# Reshaping a minibinder against a bacterial deaminase domain

The target is a CMP/dCMP-type deaminase domain-containing protein from Pseudomonadota, and the sequence here may be just one domain of it. The site combines the helix at the start of the chain, a neighbouring strand and a few surrounding residues, mixing hydrophobic side chains with charged ones.

Target sequence: MFMEIAHIVAKRSTCMRLNVGAVIVQDRRIVSIGYNGAPAGAPHCAGNDCPGKHYCQETIHAEENALRHLPAGLRRVNNQVVDLDLYVTDSPCAACFDKIKDHGGVRRIFFANPYRITNHLVSKRIGIYRVTPAGYIVDWSTKELVDVET

Starting binder, 91 residues: QETLPQALERVLDAALEPDSADSQIVLFLVYIQKLIARNPDFSPEELLRRADAALAEFRRERGPELGPEAPEVFELAREIVKVLIRYAAAQ

This is the structural model for those sequences.
Amino acid sequence: MFMEIAHIVAKRSTCMRLNVGAVIVQDRRIVSIGYNGAPAGAPHCAGNDCPGKHYCQETIHAEENALRHLPAGLRRVNNQVVDLDLYVTDSPCAACFDKIKDHGGVRRIFFANPYRITNHLVSKRIGIYRVTPAGYIVDWSTKELVDVET
Amino acid sequence: QETLPQALERVLDAALEPDSADSQIVLFLVYIQKLIARNPDFSPEELLRRADAALAEFRRERGPELGPEAPEVFELAREIVKVLIRYAAAQ
């Protein structure tokens, strides 16, 4: 369900290089969405005006946008938002993974497509999983199939 | 319980930056998921009718403020709602 919704969210991205969608879940309910795009008020990336052909630094990543859009009033333990699952269409880059870790509320990351380098996706506090096209779940630290509830 | 306009106002007052189209989709989706969870006896058809009514109210309340991207925002919200109802019906 949630990975399917992340792919739907990705359709809002106009980035010429990669369309990424993200969904954040708490207690089996969607509590945020995000897609990669230009900052508010900036032109969309469609057409010939794309800066940087390898990395665009003018766009905000889907994972960061989803974290920015988290509403107030989420369940907390010791004044900390807890038990967030992040579903993202493509594996987070190192900078986005650092932001996810710094948020502190994310317990699991599910990604569909390994994108570029993934060896930075290591954490003692965050479970990191790939969701295959067939819906199987791979623990990204062990590369083994697992039966985890999504 | 709380109406869609009351729920939107409460969550918008609490949000840091409620001025983006994407933030307003999140608030609407939170409302719809609560509606589905609170009415386990509703058929998928009844849930869809209720969700479409809520989306029409969301469109009326927030459409002018979202500007030219509003139609795309509402289509995204509606696509997500259909998935939520389909999975609720499968349980």

The binder meets the site with its second and fourth helices. All structures and binding effects here are predictions, made by assessing computer-built interfaces, and none is measured. Each variant carries one or more swaps in the binder and is compared with the working design, the best one so far.

## 1. What do Ala51Val, Glu72Arg, Leu76Ala and Leu84Phe do together?

Prediction: The modelled interface deteriorates sharply, so the starting binder remains the working design. On helix 4, Glu72 has a salt bridge to the target's Arg12, whereas Arg72 lies against that residue and hydrogen-bonds to the target's backbone. Shortening Leu76 to alanine nearly removes its packing on the target's Ile8 and Arg12. Phe84 keeps leucine's partners, the target's Met1 and Ile5, and position 51 on helix 3 has no lasting contact either way. Lost packing and the charge reversal are plausible causes, but neither is isolated.

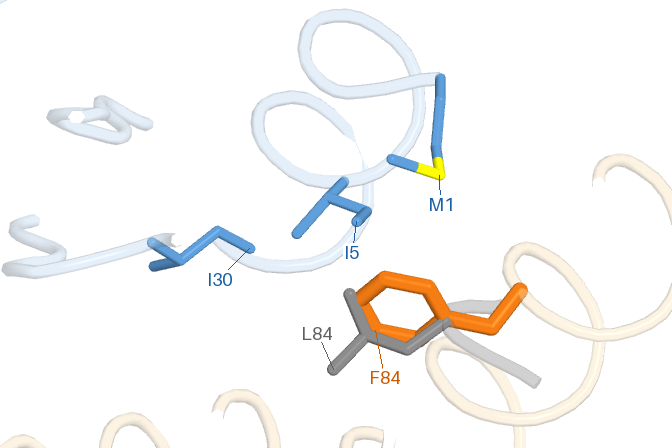
Leu84Phe beside the target's Met1, Ile5 and Ile30, with the old side chain gray, the new one orange and target residues blue. Here and below, any dashes link polar atoms that lie close in one sampled model; the text follows the consensus of the predictions, so the two can differ.

## 2. How does the binder fare with Gln33Lys, Ile80Lys, Val83Ile and Tyr87Asn?

Prediction: The modelled interface deteriorates severely, and no reliable binding pose emerges. In the working design, Gln33 on helix 2 rests against the target's Arg29 and Ile30 and hydrogen-bonds to the latter's backbone. On helix 4, Ile80 and Val83 cover the target's Ile5, while Tyr87 hydrogen-bonds to its Glu4 and the backbone of Met1. A lysine in hydrophobic packing is likely to be costly, though any of these swaps could contribute.

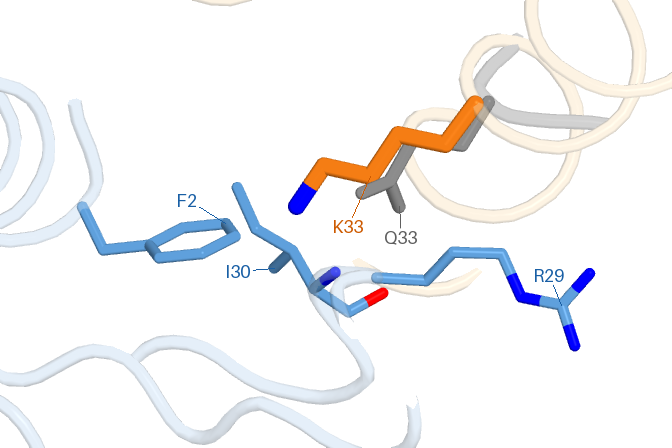
Gln33Lys, with the variant laid onto the earlier pose, near the target's Phe2, Arg29 and Ile30.

## 3. What happens with Glu79Arg?

Prediction: The modelled interface is essentially unchanged, and the swap is not kept. Glu79, on helix 4, leans on the target's Ile8 and pairs with its Lys11. Arginine preserves the packing but puts a positive charge near that lysine. This suggests that the salt bridge contributes little, as is common for exposed ion pairs.

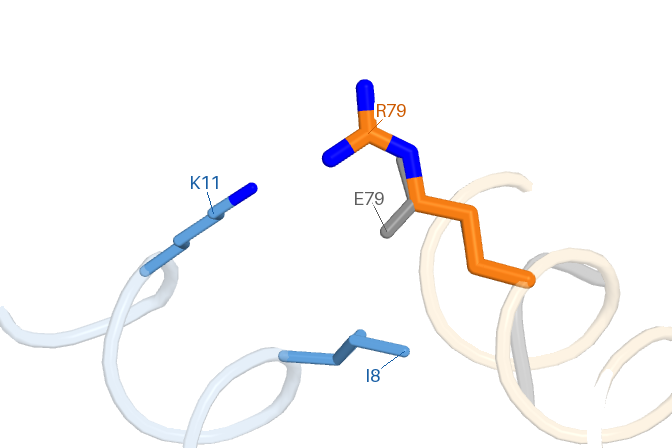
Glu79Arg with the target's Ile8 and Lys11.

## 4. What is the effect of Ile80Phe?

Prediction: This single swap makes the modelled interface deteriorate greatly, leaving no trustworthy pose. Ile80 sits mid-way along the contact face of helix 4, against the target's Ile5. Phenylalanine is also hydrophobic, so its larger, rigid ring is the likely difficulty.

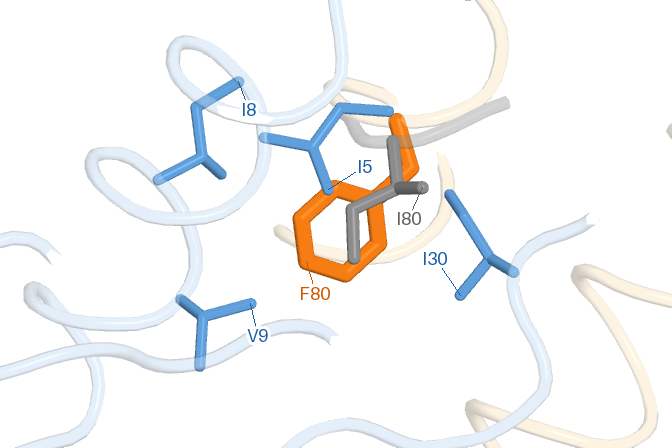
Ile80Phe among the target's Ile5, Ile8, Val9 and Ile30.

## 5. What comes of combining Asp22Glu, Val26Pro, Glu72Asp and Leu84Ile?

Prediction: The modelled interface deteriorates, and the working design stands. On helix 2, Asp22 touches the target's Tyr35 and His69, while Glu22 adds a hydrogen bond to Tyr35 but leaves His69. Pro26 still meets the target's Ser32, although proline tends to strain a helix. The shorter Asp72 hardly reaches the target's Arg12, and the binder's Glu69 also loses its salt bridge there. Position 84 moves from the target's Met1 and Ile5 to its Ile30. The cost cannot be assigned to one swap.

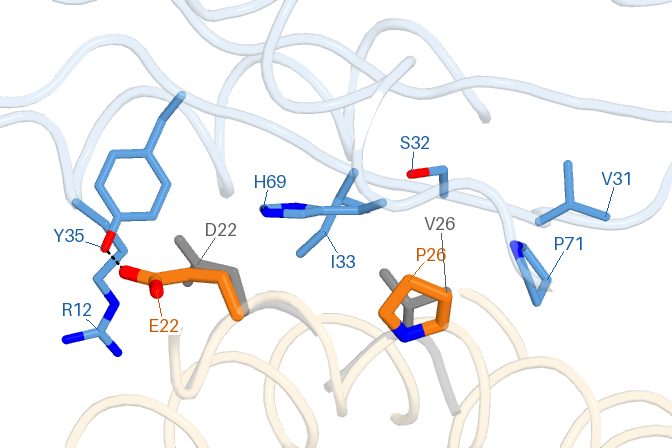
Val26Pro and Asp22Glu near the target's Arg12, Ser32, Ile33, Tyr35 and His69.

## 6. Where do Asp22Trp, Gln33Glu, Glu72Lys and Leu76Ile lead?

Prediction: They lead to a large deterioration of the modelled interface, with no dependable pose. Tryptophan adds much bulk where Asp22 meets the target's Tyr35 and His69. Glu33 lacks the amide that lets glutamine donate a hydrogen bond to the backbone of the target's Ile30. Lys72 replaces a partner of the target's Arg12 with a like charge, and Ile76 reshapes the side chain covering its Ile8. These remain candidate explanations only.

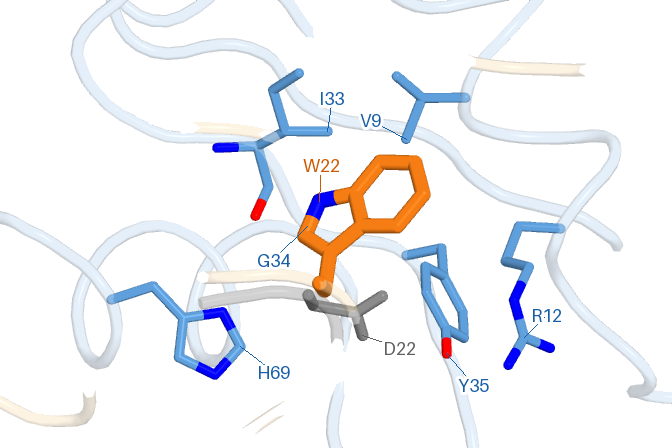
Asp22Trp with target residues including Arg12, Ile33, Tyr35 and His69.

## 7. What does Lys34Glu do?

Prediction: The modelled interface improves, and this variant becomes the working design. Lys34, on helix 2, has no steady partner, but Glu34 forms a salt bridge with the target's Arg29. The gain could come from that pairing or from removing a positive charge near the arginine.

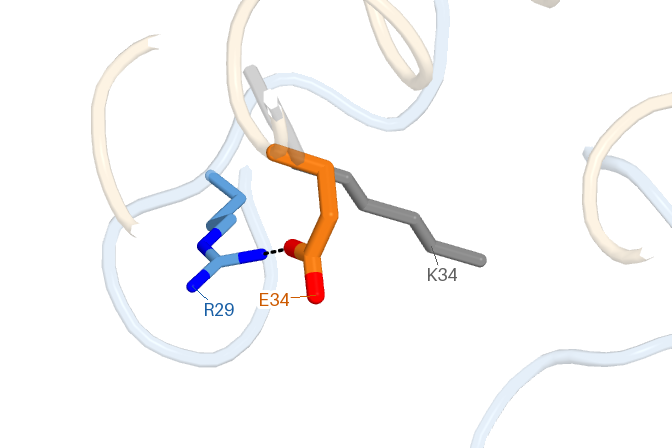
Lys34Glu and the target's Arg29.

## 8. How does Ala21Pro affect the design?

Prediction: The modelled interface holds about level, so alanine stays. Neither side chain makes sustained contact with the target. Position 21 is at the beginning of helix 2, where proline is usually easier to accommodate than deeper in a helix.

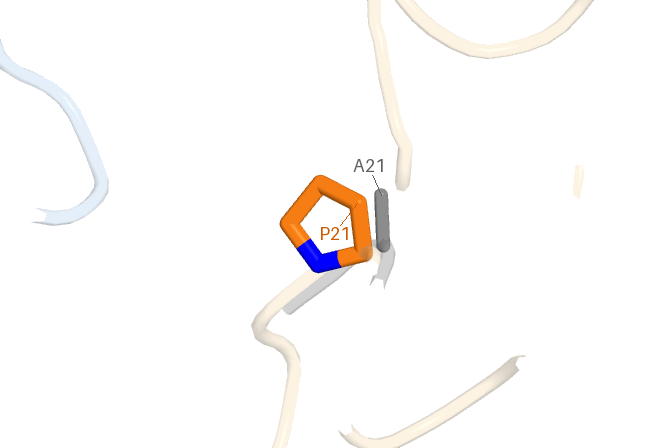
Ala21Pro, with no target residue close enough to draw.

## 9. What follows from Ser20Glu, Val26Gln, Val83Leu and Tyr87Trp?

Prediction: A steep deterioration of the modelled interface follows, and the binder's placement becomes uncertain. In the working design, Ser20 in a loop only grazes the target's His69, and Val26 sits on its Ser32. Val83 and Tyr87 cover the target's Glu4, Ile5 and Met1 between them. Every replacement is larger, and tryptophan lacks the hydroxyl that tyrosine can offer the target's Glu4. Crowding is a reasonable guess, without a single identifiable culprit.

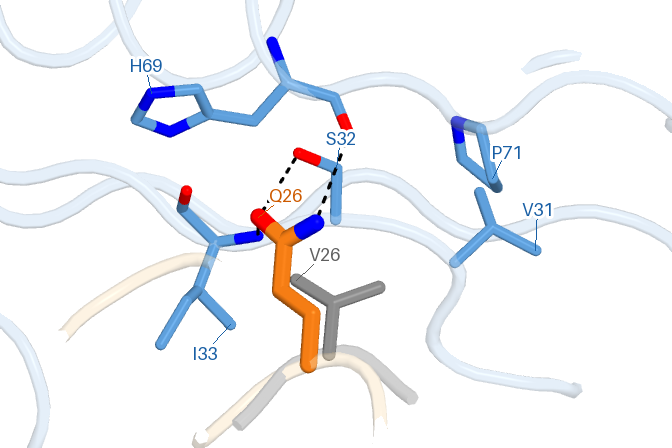
Val26Gln near the target's Val31, Ser32, Ile33, His69 and Pro71.

## 10. How does Ile80Phe fare now that the binder carries Glu34?

Prediction: Again the modelled interface deteriorates heavily. This time there is a pose to inspect, in which the ring reaches the target's Ile8 and Val9 as well as Ile5. Meanwhile the binder's Leu84 loses the target's Ile5, and its Asp22 leaves the target's His69 while pairing with Arg12. The ring appears to win its extra contacts by disturbing the fit around it.

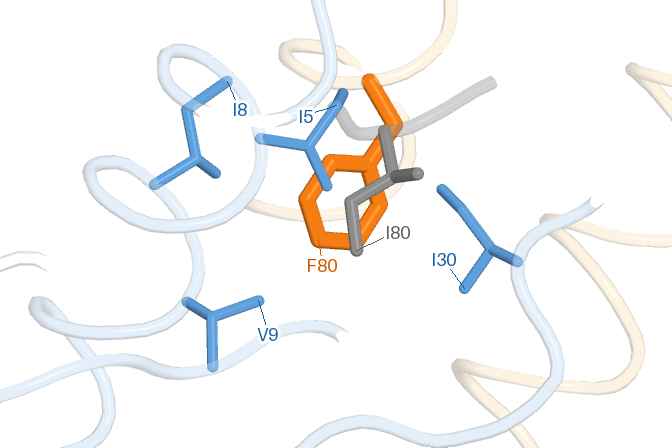
Ile80Phe in the Glu34 design, with the target's Ile5, Ile8, Val9 and Ile30.

## 11. What is the result of Leu16Gly?

Prediction: The modelled interface barely changes, and the swap is set aside. Leu16, on helix 1, only brushes the target's Arg68, and glycine has no stable contact at all. That glancing touch seems dispensable.

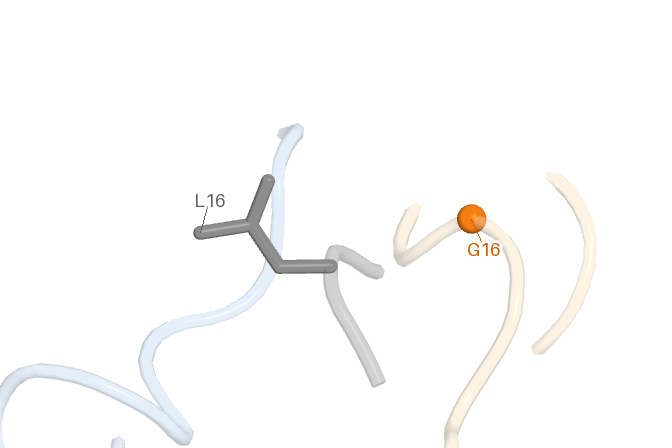
Leu16Gly, with the old binder laid onto the new pose and no target residue near enough to draw.

## 12. What happens with Glu69Arg?

Prediction: The modelled interface deteriorates, so glutamate stays. Glu69, near the start of helix 4, forms a salt bridge with the target's Arg12, while Arg69 settles against its His44 instead. Losing the pair, bringing a like charge into the area, or both, may explain the result.

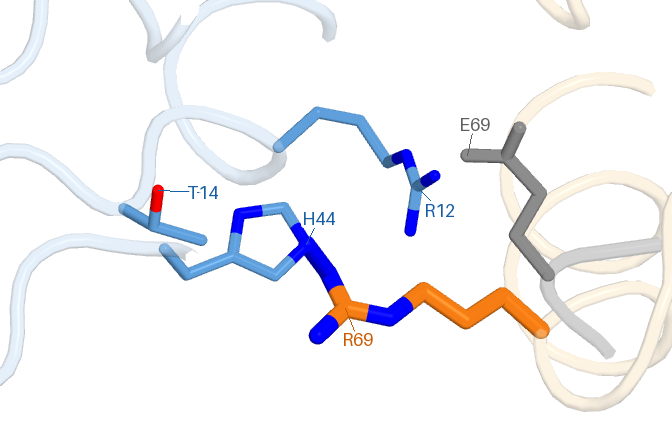
Glu69Arg with the target's Arg12, Thr14 and His44.

## 13. What does the design make of Leu84Ala?

Prediction: The deterioration of the modelled interface is large. Leu84, on helix 4, nestles against the target's Met1 and Ile5, but alanine scarcely reaches Met1. The binder's Asp22 also loses a hydrogen bond to the target's Tyr35. A methyl group probably leaves too much of this hydrophobic patch unfilled.

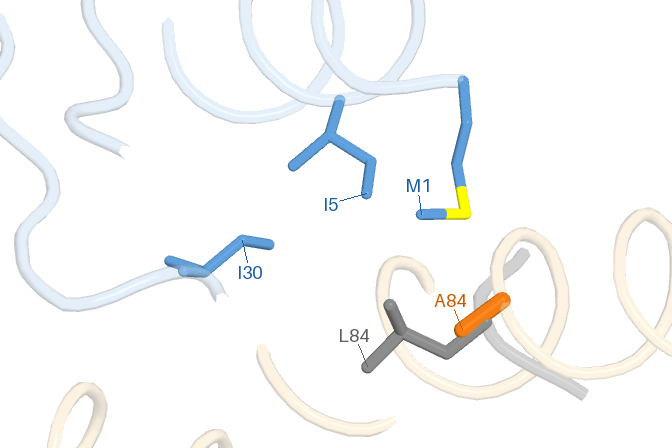
Leu84Ala beside the target's Met1, Ile5 and Ile30.

## 14. What is the outcome of Glu34Ser?

Prediction: The modelled interface stays much the same, and the working design keeps Glu34. Serine gives up the salt bridge to the target's Arg29 and finds no replacement. The earlier gain at this position may therefore owe more to removing lysine than to forming the bridge.

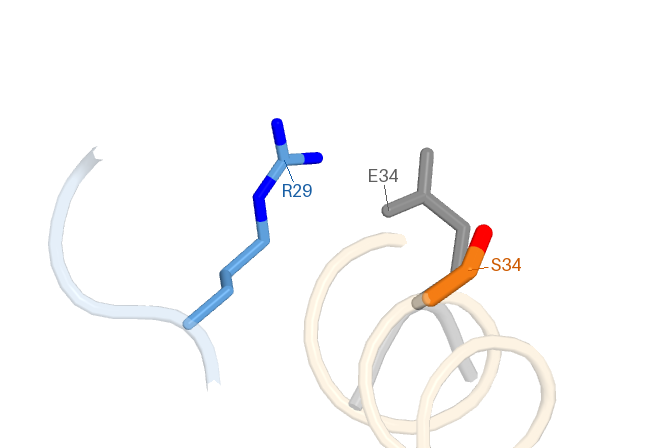
Glu34Ser and the target's Arg29.

## 15. What do Gln6Glu, Leu16Ala, Pro18Ala and Leu66Phe do together?

Prediction: The modelled interface improves, and all four swaps enter the working design. Positions 6 and 16 lie on helix 1, position 18 in the following loop and position 66 on helix 3. None of the new side chains holds a contact with the target, and Leu16's faint touch on the target's Arg68 disappears. The binder's Val26 does gain packing on the target's Pro71. A subtle shift in the binder's shape is possible, but the contacts do not explain the gain or single out a swap.

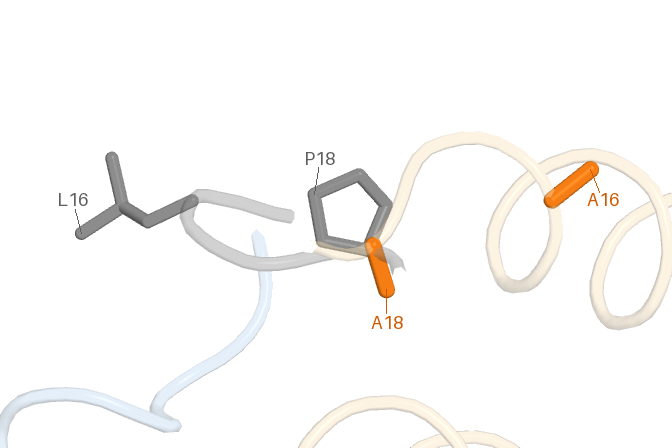
Leu16Ala and Pro18Ala, with the old binder laid onto the new pose and no target residue close enough to draw.

## 16. How does Ile80Met fare?

Prediction: With methionine the modelled interface deteriorates, so isoleucine stays. Met80 adds the target's Ile8 to the existing contact with Ile5, and helix 2 gains contacts with the target's Ile33. However, the binder's Leu76 loses the target's Ile8, Val26 loses the target's Pro71, and Glu72 no longer pairs with the target's Arg12. As with phenylalanine, a longer reach seems to unsettle an arrangement that suits compact isoleucine.

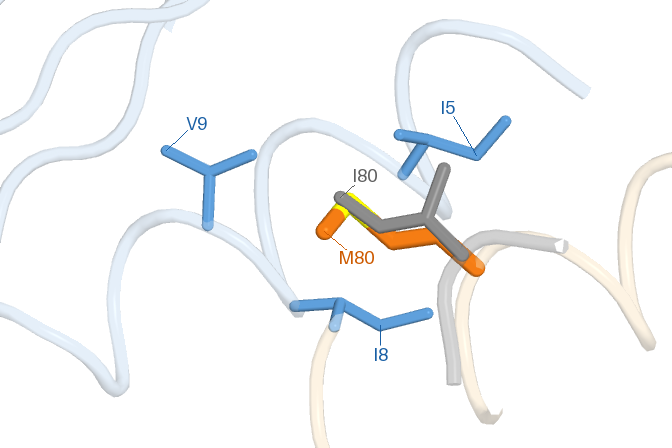
Ile80Met with the target's Ile5, Ile8 and Val9.

## 17. What is the effect of Glu75Asp?

Prediction: There is no appreciable change in the modelled interface, and the swap is not adopted. Position 75 is on helix 4, but neither acid engages the target steadily. The binder's Tyr87 regains a hydrogen bond to the backbone of the target's Met1, with no evident benefit.

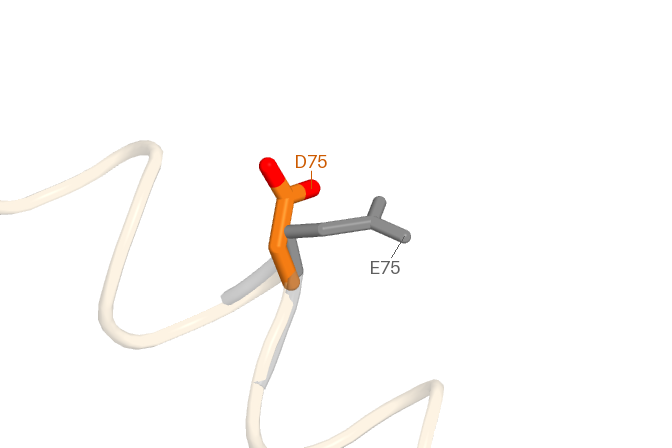
Glu75Asp, with no target residue within drawing range.

## 18. What happens with Asp22Val?

Prediction: The modelled interface improves, and the swap joins the working design. Asp22 packs against the target's Tyr35 and His69 and hydrogen-bonds to Tyr35. Valine gives up that bond, keeps both packing partners and adds the target's Ile33. The binder's Ile25 also gains the target's Ile33, and its Leu76 reaches the target's Val9. The binder's Glu69 and Glu72 lose their bridges to the target's Arg12, while Glu79 switches to it from the target's Lys11. A small nonpolar group probably suits this partly hydrophobic spot better than a charge that must shed water.

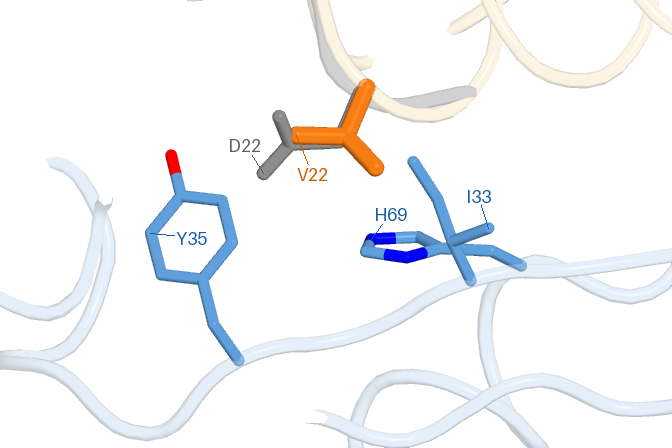
Asp22Val against the target's Ile33, Tyr35 and His69.

## What does this target want from a binder?

The best design overall is variant 18, which carries Gln6Glu, Leu16Ala, Pro18Ala, Asp22Val, Lys34Glu and Leu66Phe. Its modelled interface is greatly improved over the start, and its pose is predicted with confidence.

Final binder: QETLPEALERVLDAAAEADSAVSQIVLFLVYIQELIARNPDFSPEELLRRADAALAEFRRERGPEFGPEAPEVFELAREIVKVLIRYAAAQ

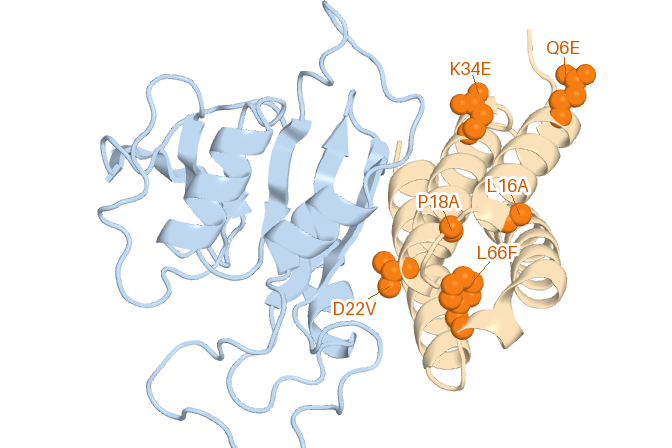
The whole final complex, with the target pale blue, the binder pale orange and side chains that differ from the start as orange spheres.

The predictions favor closely fitted hydrophobic side chains on helix 4. Leu76 covers the target's Ile8, Val9 and Arg12, Ile80 its Ile5 and Ile33, Val83 its Glu4 and Ile5, and Leu84 its Met1. The clearest evidence is for isoleucine over phenylalanine or methionine at 80, and for leucine over alanine at 84.

On helix 2, they favor a small nonpolar residue at 22, facing the target's Ile33, Tyr35 and His69, with Ile25 and Val26 extending the packing. Gln33 supplies a hydrogen bond to the backbone of the target's Ile30, and Arg86 and Tyr87 on helix 4 engage its Glu4. These supporting positions, like 76 and 83, are never varied alone, so their exact needs are less certain.

Individual salt bridges appear more negotiable than the packing. The predictions do favor avoiding lysine at binder position 34, near the target's Arg29, and arginine at 69, near its Arg12. They also favor preserving the fit around position 80 over adding contacts with a longer side chain.